# Designing a minibinder for a putative Bacteroidota endonuclease

The target is a putative endonuclease from Bacteroidota, possibly a single domain of a larger protein. Its site spans a helix, the neighbouring strands and nearby loops.

Target sequence: MYFVYIIFSTSHHRYYIGQTQDFDDRIIRHNSGYEKSTFPYRPWVLKCLITKTSRSEAMLLEKKLKNLNKQRLEMFIEKYGGRDEA

Starting minibinder, 93 residues: MSREERKADIARTLRGMLELHREEARRRSGDPDYEPSEEERARWFISQFPRAARVPSSVIEELIRRVLRGDSGEIGDAFEELARQAREAARRQ

Predicted structure:
Amino acid sequence: MYFVYIIFSTSHHRYYIGQTQDFDDRIIRHNSGYEKSTFPYRPWVLKCLITKTSRSEAMLLEKKLKNLNKQRLEMFIEKYGGRDEA
Amino acid sequence: MSREERKADIARTLRGMLELHREEARRRSGDPDYEPSEEERARWFISQFPRAARVPSSVIEELIRRVLRGDSGEIGDAFEELARQAREAARRQ
């Protein structure tokens, strides 16, 4: 199981998009300083989590989301965010 | 990062996240004194940490109680124990 996630910096109003097989560990790592690119912008909270069964599908979605501007990313979050995956 | 710093960062992170949840709940309800129930907080916690759905709700509720009480030394340990239980549950498939 692969997770594509969108997290938000409440202090800096920034999004970060990533992929992981263990989101619960990854969000703590982002908030604990183990991830250099996200360390300065702590704290981070989850806005959207999408499950994919294949790594290639997760990589494709991650790339697509990283290419969205902020407005389009927020539209994606509104449409797909705020629910636990089934 | 040292073990002690990581535990402090976990506690700070969880406190901040729960405060944000409370502010959102108050805004949505229109009641500035609204307090989410333990059940509401547990559902929200699972929305932030989806593997927590694999552990008993009582474990999640106790962790949240420790965060709300401000028991910083215990919060990090409780969170890591929850993560351990979630990994064990996943391995049993």

At the start, binder Asp9, Ile10, Thr13, Phe49 and Phe79 lie along the target helix, around Ile28. Binder Gln48 and Pro50 meet strand residues Leu46 and Leu49, while binder Met1 and Leu20 reach loop residues Tyr34 and Thr10.

The structures and binding outcomes here are all computed, with no measurement behind them. Each candidate carries one or more replacements in the binder and is compared with the template, the best design up to that point.

## 1. L20W

L20W leaves predicted affinity about level. Leu20, in binder helix 1, rests against target Thr10, and tryptophan extends that contact to Phe8 and Val45. The extra surface brings no evident benefit, and the template keeps leucine.

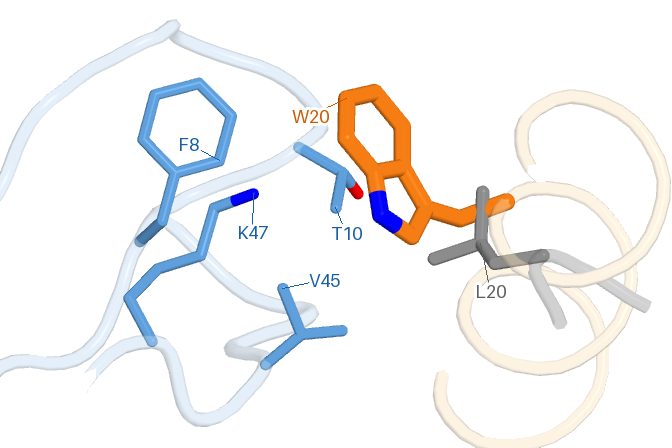
L20W near target Phe8, Thr10, Val45 and Lys47, with the old side chain in gray, the new one in orange and target residues in blue. Only one of the repeated predictions is pictured each time, with dashes for its possible hydrogen bonds; the text goes by what most predictions agree on, which may be fewer bonds.

## 2. L20V

With L20V, predicted affinity rises sharply. Valine holds on to target Thr10 and adds Pro43 and Val45. A compact, branched side chain probably nestles into this largely nonpolar patch better than leucine or tryptophan. This candidate becomes the template.

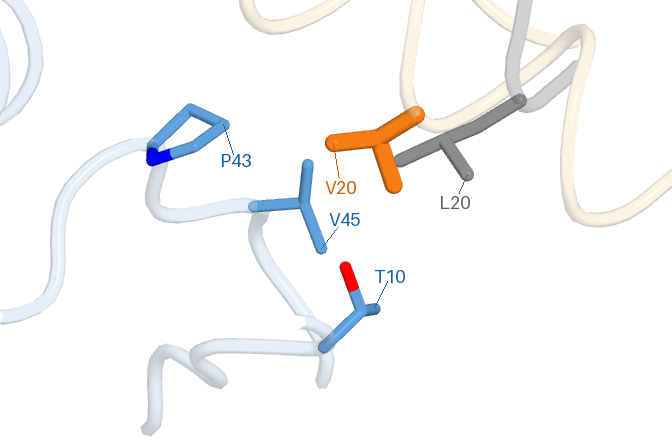
L20V beside target Thr10, Pro43 and Val45.

## 3. S47G

S47G comes out far behind in the prediction. Both serine and glycine only graze target Leu46. Elsewhere, binder Arg6 gains contact with target Ile28 and binder Met17 loses Val45. These changes hardly explain the drop, though a flexible glycine may loosen binder helix 2. Ser47 stays.

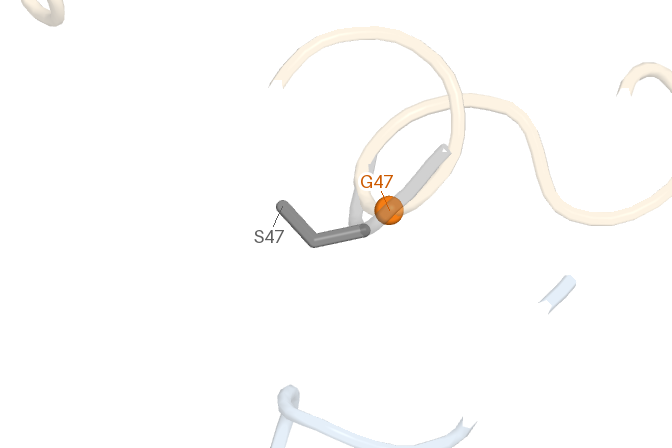
S47G, with no target residue close enough to be drawn.

## 4. M1Y

M1Y makes little difference to predicted affinity. At the binder's N-terminus, tyrosine leans on target Tyr34 just as methionine does, so an aromatic ring seems to add nothing. The template is unchanged.

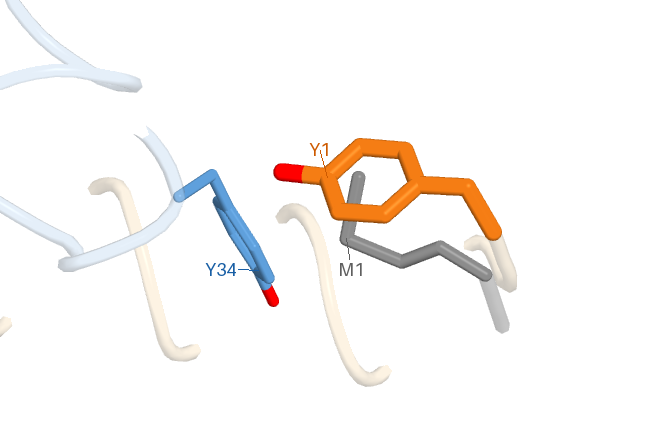
M1Y next to target Tyr34.

## 5. I10F + M17G + S47G

Predicted affinity falls steeply for I10F + M17G + S47G, and the binder cannot be placed reliably. In the template, Ile10 touches target Ile28, and Met17 covers target Ile27 and Val45. The candidate enlarges the first side chain, removes the second and repeats S47G, already costly alone. Their shares cannot be separated, and none is kept.

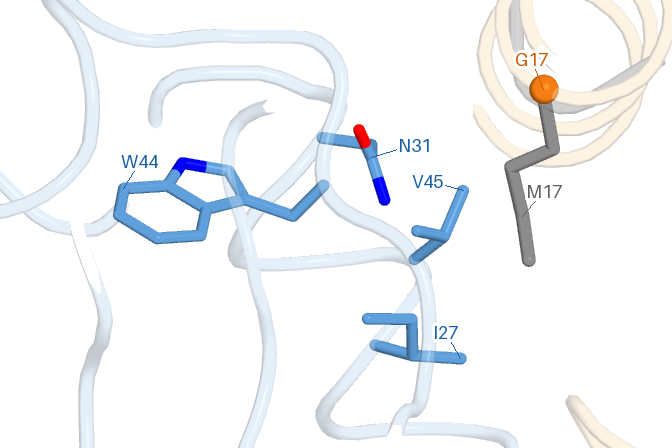
M17G with target Ile27, Asn31, Trp44 and Val45, the candidate laid onto the template's pose.

## 6. D9E

D9E lowers predicted affinity by a wide margin. Asp9, in binder helix 1, touches target Ser32 and Tyr34 and hydrogen-bonds to the latter. Glutamate keeps only Ser32, suggesting that its extra methylene puts the carboxylate out of register. Binder Arg12 also comes near the like-charged target Arg42, while binder Arg51 gains a salt bridge to target Asp22. Aspartate is retained.

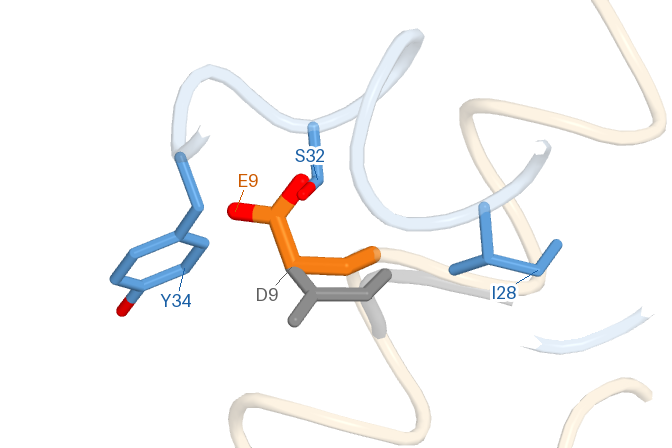
D9E among target Ile28, Ser32 and Tyr34.

## 7. I10L

The I10L candidate finishes well behind in the prediction. Leucine still meets target Ile28, but the binder shifts. Its Arg6 loses a salt bridge to target Asp25, and its Asp9 lets go of Tyr34. New contacts, including a hydrogen bond from binder Thr13 to the target Asn31 backbone, do not compensate. Isoleucine's shape probably helps seat helix 1, and it stays.

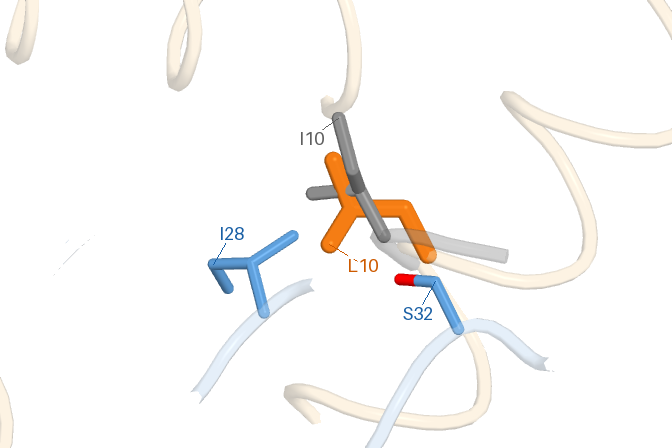
I10L near target Ile28 and Ser32, with the old binder laid onto the new pose.

## 8. G16M + M17F + S47V

Together, G16M + M17F + S47V leave predicted affinity roughly where it is. Met16 reaches target Asn31 and Pro43, where glycine only skims Pro43. Phe17 keeps target Val45 but gives up Ile27, and Val47 stays at the fringe of Leu46. Binder Trp44 gains target Val45 as binder Val20 loses Thr10. Gains and losses may cancel, and the template stands.

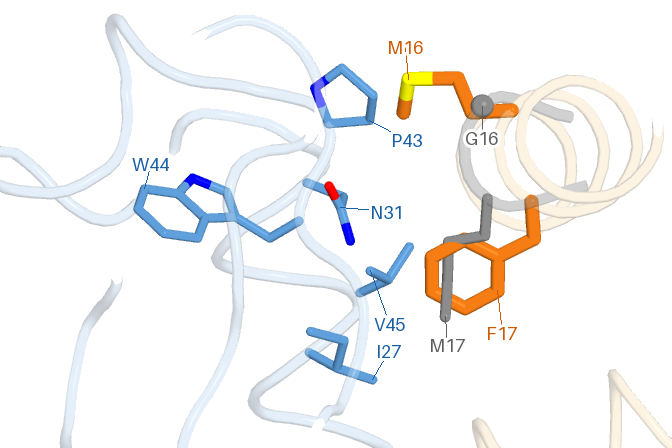
M17F and G16M with target Ile27, Asn31, Pro43, Trp44 and Val45.

## 9. R6E + D9E + F79S

R6E + D9E + F79S brings a large fall in predicted affinity. Reversing the charge at position 6 removes the salt bridge to target Asp25. Glu9 pairs with target Arg42 but loses Tyr34, and Ser79, in binder helix 5, gives up phenylalanine's contact with target Ile28. The binder moves, and its Ile10 also leaves Ile28. D9E is costly alone, so the roles of the other two remain uncertain. None is adopted.

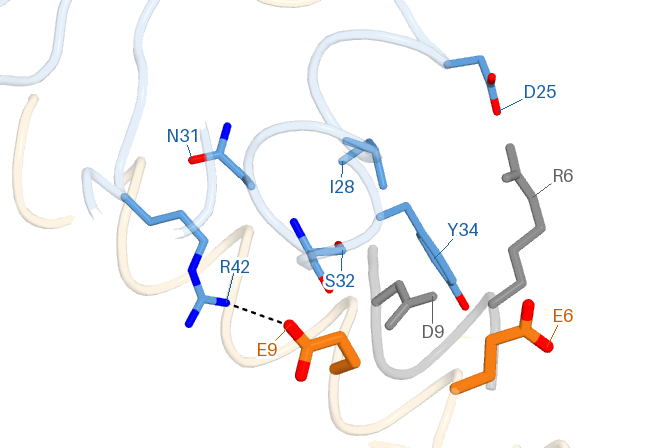
D9E and R6E with target Asp25, Ile28, Asn31, Ser32, Tyr34 and Arg42.

## 10. G16Q

G16Q comes out ahead in the prediction. Glutamine lies against target Pro43, which glycine scarcely reaches, although binder Met17 loses target Val45. The new side chain plausibly fills a gap, and it should favor helix 1 more than glycine does. The template now carries Val20 and Gln16.

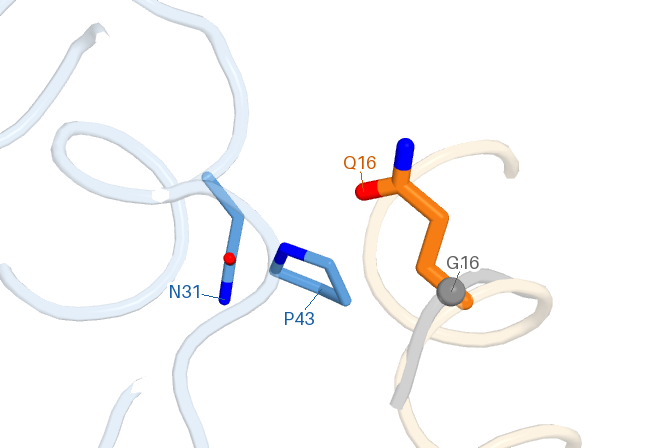
G16Q beside target Asn31 and Pro43.

## 11. Q48Y

Q48Y sends predicted affinity far down, leaving no trustworthy model of the complex. Gln48, in binder helix 2, rests on target Val45 and Leu46 and hydrogen-bonds to the Leu46 backbone. A bulky, rigid tyrosine probably cannot reproduce the amide's grip on this strand. Glutamine remains.

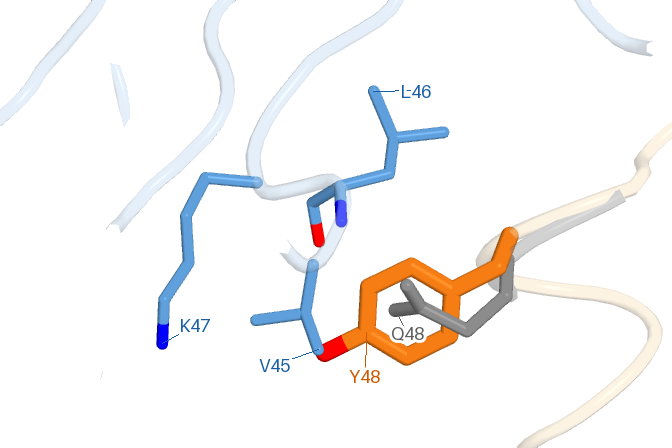
Q48Y with target Val45, Leu46 and Lys47, the candidate laid onto the template's pose.

## 12. R12S + S47M + Q48L

R12S + S47M + Q48L trails far behind in the prediction, with the binder's position unresolved. In the template, Arg12 and Ser47 only brush target Ser32 and Leu46, respectively. Leucine at 48 cannot make the side-chain hydrogen bond to the target backbone, which makes it the likeliest cause, though it is not isolated here. All three are discarded.

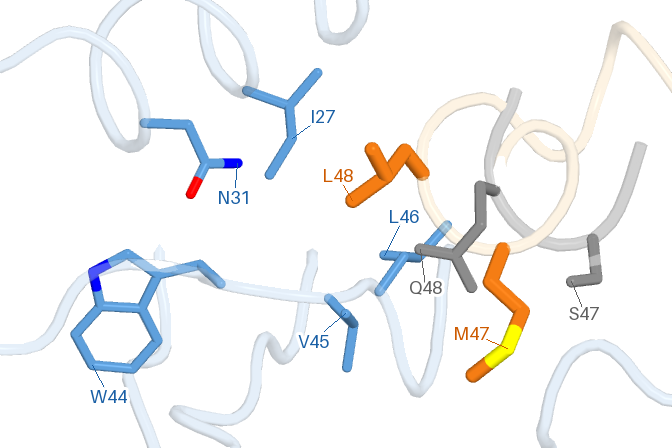
Q48L and S47M with target Ile27, Asn31, Trp44, Val45 and Leu46.

## 13. V20D + R51G + L63A

Predicted affinity drops heavily with V20D + R51G + L63A. Asp20 brings a charge to valine's patch, keeping target Pro43 but losing Thr10 and Val45. Gly51, in binder helix 3, forfeits arginine's salt bridge to target Asp24. Position 63 has no lasting target contact either way, though it could affect the fold. The binder repositions, with its Asp9 leaving Ser32 and its Ile10 leaving Ile28. Any of the three may contribute, and the template stays.

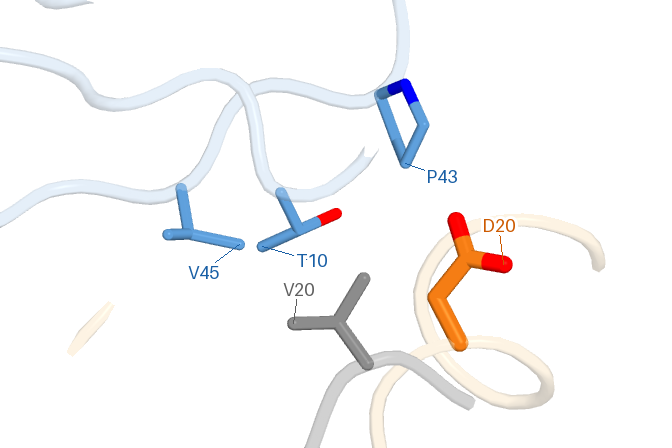
V20D beside target Thr10, Pro43 and Val45.

## 14. Q16Y

Under Q16Y, predicted affinity falls. Tyrosine keeps target Pro43 and adds Arg42, but contacts change along helix 1. Binder Thr13, Leu14 and Met17 gain partners, while binder Asp9 loses Ser32 and its bond to Tyr34, and binder Ile10 loses Ile28. The ring may be too bulky to leave those contacts undisturbed. Gln16 is kept.

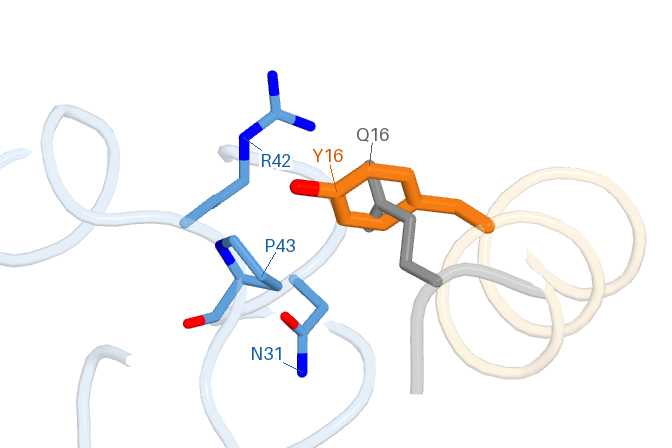
Q16Y near target Asn31, Arg42 and Pro43.

## 15. Q48A

Q48A ends up far behind in the prediction, without a dependable placement. Alanine is too short to cover target Val45 and Leu46 as glutamine does, and it has no amide to offer the backbone. Large and small side chains both fare poorly here, pointing to a need for glutamine's reach and hydrogen bond. The template is unchanged.

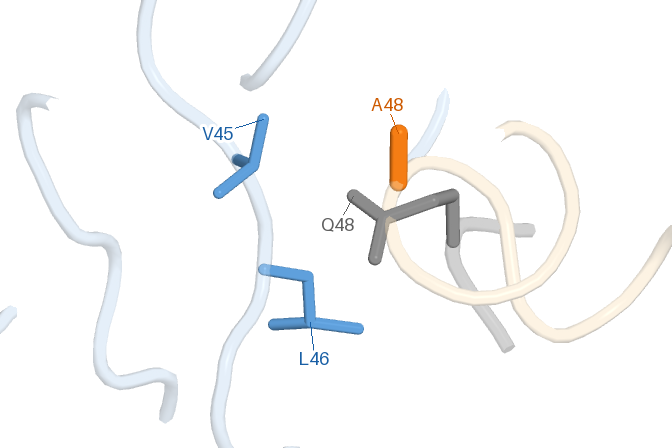
Q48A beside target Val45 and Leu46.

## 16. R51Y

R51Y causes a steep decline in predicted affinity. Arginine forms a salt bridge with target Asp24, whereas tyrosine hardly reaches that residue. Losing close contact with the target helix, with nothing in return, is the likely cost. Tyrosine is not adopted.

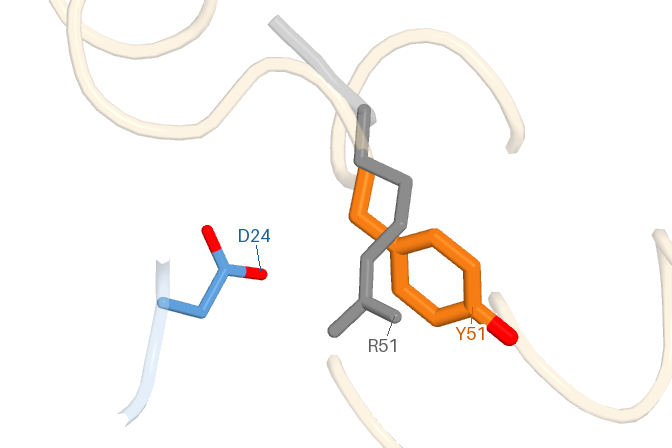
R51Y next to target Asp24.

## 17. M1Q + W44F + R51L

For M1Q + W44F + R51L, predicted affinity rises. Gln1 hydrogen-bonds to target Tyr34, which methionine simply touches. Binder Phe44 grazes target Val45, where tryptophan has no consistent contact. Leu51 gives up the salt bridge but sits against target Asp24 and bonds to it through the backbone, while binder Pro50 loses target Leu46. Close contact with Asp24 may therefore matter more than charge. No single replacement can be credited, and all three enter the template.

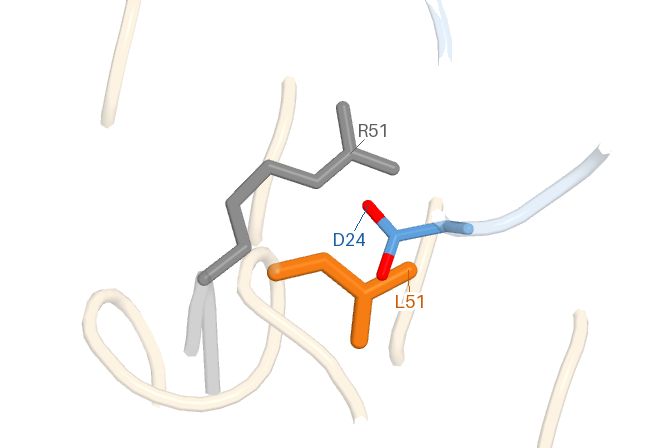
R51L next to target Asp24.

## 18. R3P

R3P has no clear effect on predicted affinity. Neither residue makes lasting contact with the target. Proline often disrupts helices, but is probably tolerated this near the start of helix 1. The template keeps arginine.

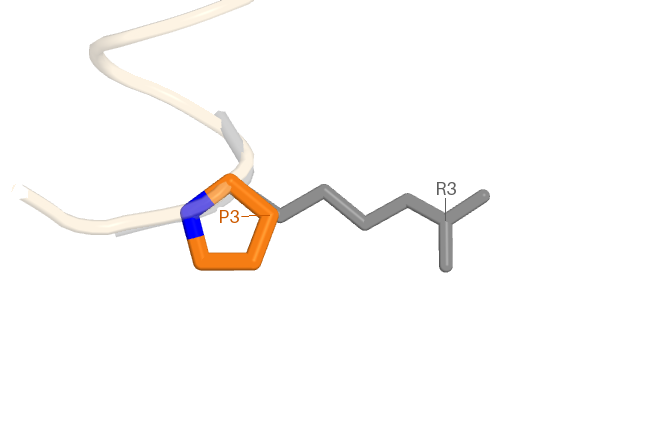
R3P, with no target residue near enough to appear.

## 19. A83M

A83M draws about even in the prediction. From binder helix 5, methionine reaches target Asp24, which alanine does not. Binder Leu51 stops resting against Asp24, and binder Pro50 regains target Leu46. This looks like an exchange of contacts with no net gain, so Ala83 stays.

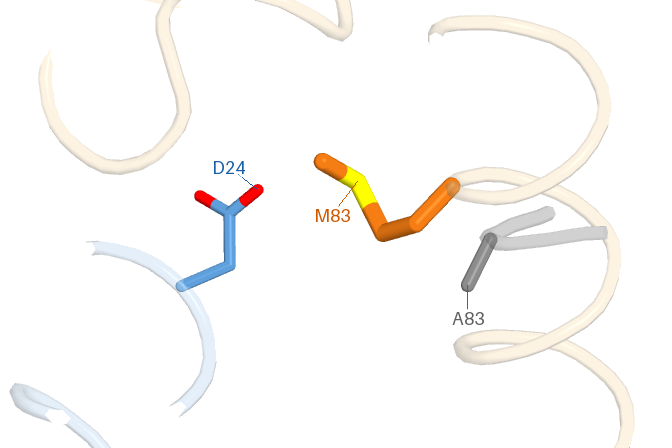
A83M next to target Asp24.

## The resulting design

The best design is candidate 17, which carries M1Q + G16Q + L20V + W44F + R51L. It comes out far ahead of the start in the prediction, and its interface is modelled with confidence.

Final sequence: QSREERKADIARTLRQMLEVHREEARRRSGDPDYEPSEEERARFFISQFPLAARVPSSVIEELIRRVLRGDSGEIGDAFEELARQAREAARRQ

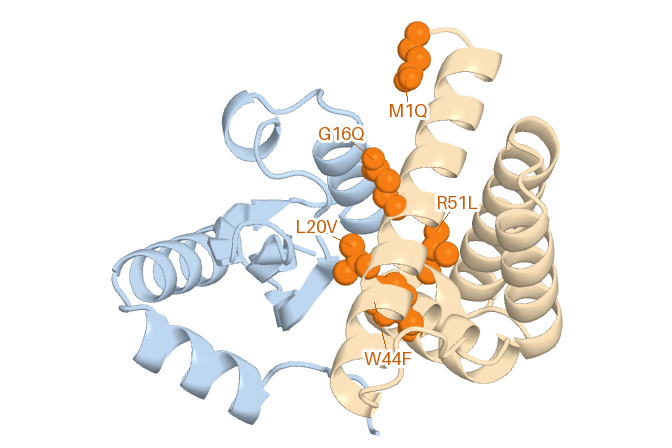
The whole final complex, with the target in pale blue, the binder in pale orange and side chains that differ from the start as orange spheres.

## What this target wants from a binder

On the target helix, the predictions favor nonpolar cover for Ile28, supplied by binder Ile10, Phe49 and Phe79 with help from Thr13 and Arg6. Polar contacts flank this patch: binder Arg6 pairs with target Asp25, and a short aspartate at position 9 bonds to target Tyr34, as does Gln1.

On the strand and loop side, they favor glutamine at binder position 48, bonded to the target Leu46 backbone. Position 20 does best with a compact valine against target Thr10, Pro43 and Val45, and position 16 with glutamine against Pro43. Binder Pro50 covers target Phe23 and Leu49. Position 51 appears to need close contact with target Asp24, through either arginine or leucine, though leucine is tested only alongside other replacements.

The predictions argue against replacing Gln48, against glycine at 47 or tyrosine at 16 or 51, and even against the conservative D9E and I10L. Extra bulk at positions 1, 20 and 83 brings no predicted gain, so added contact seems useful only where the side chain fits and leaves the existing anchors in place.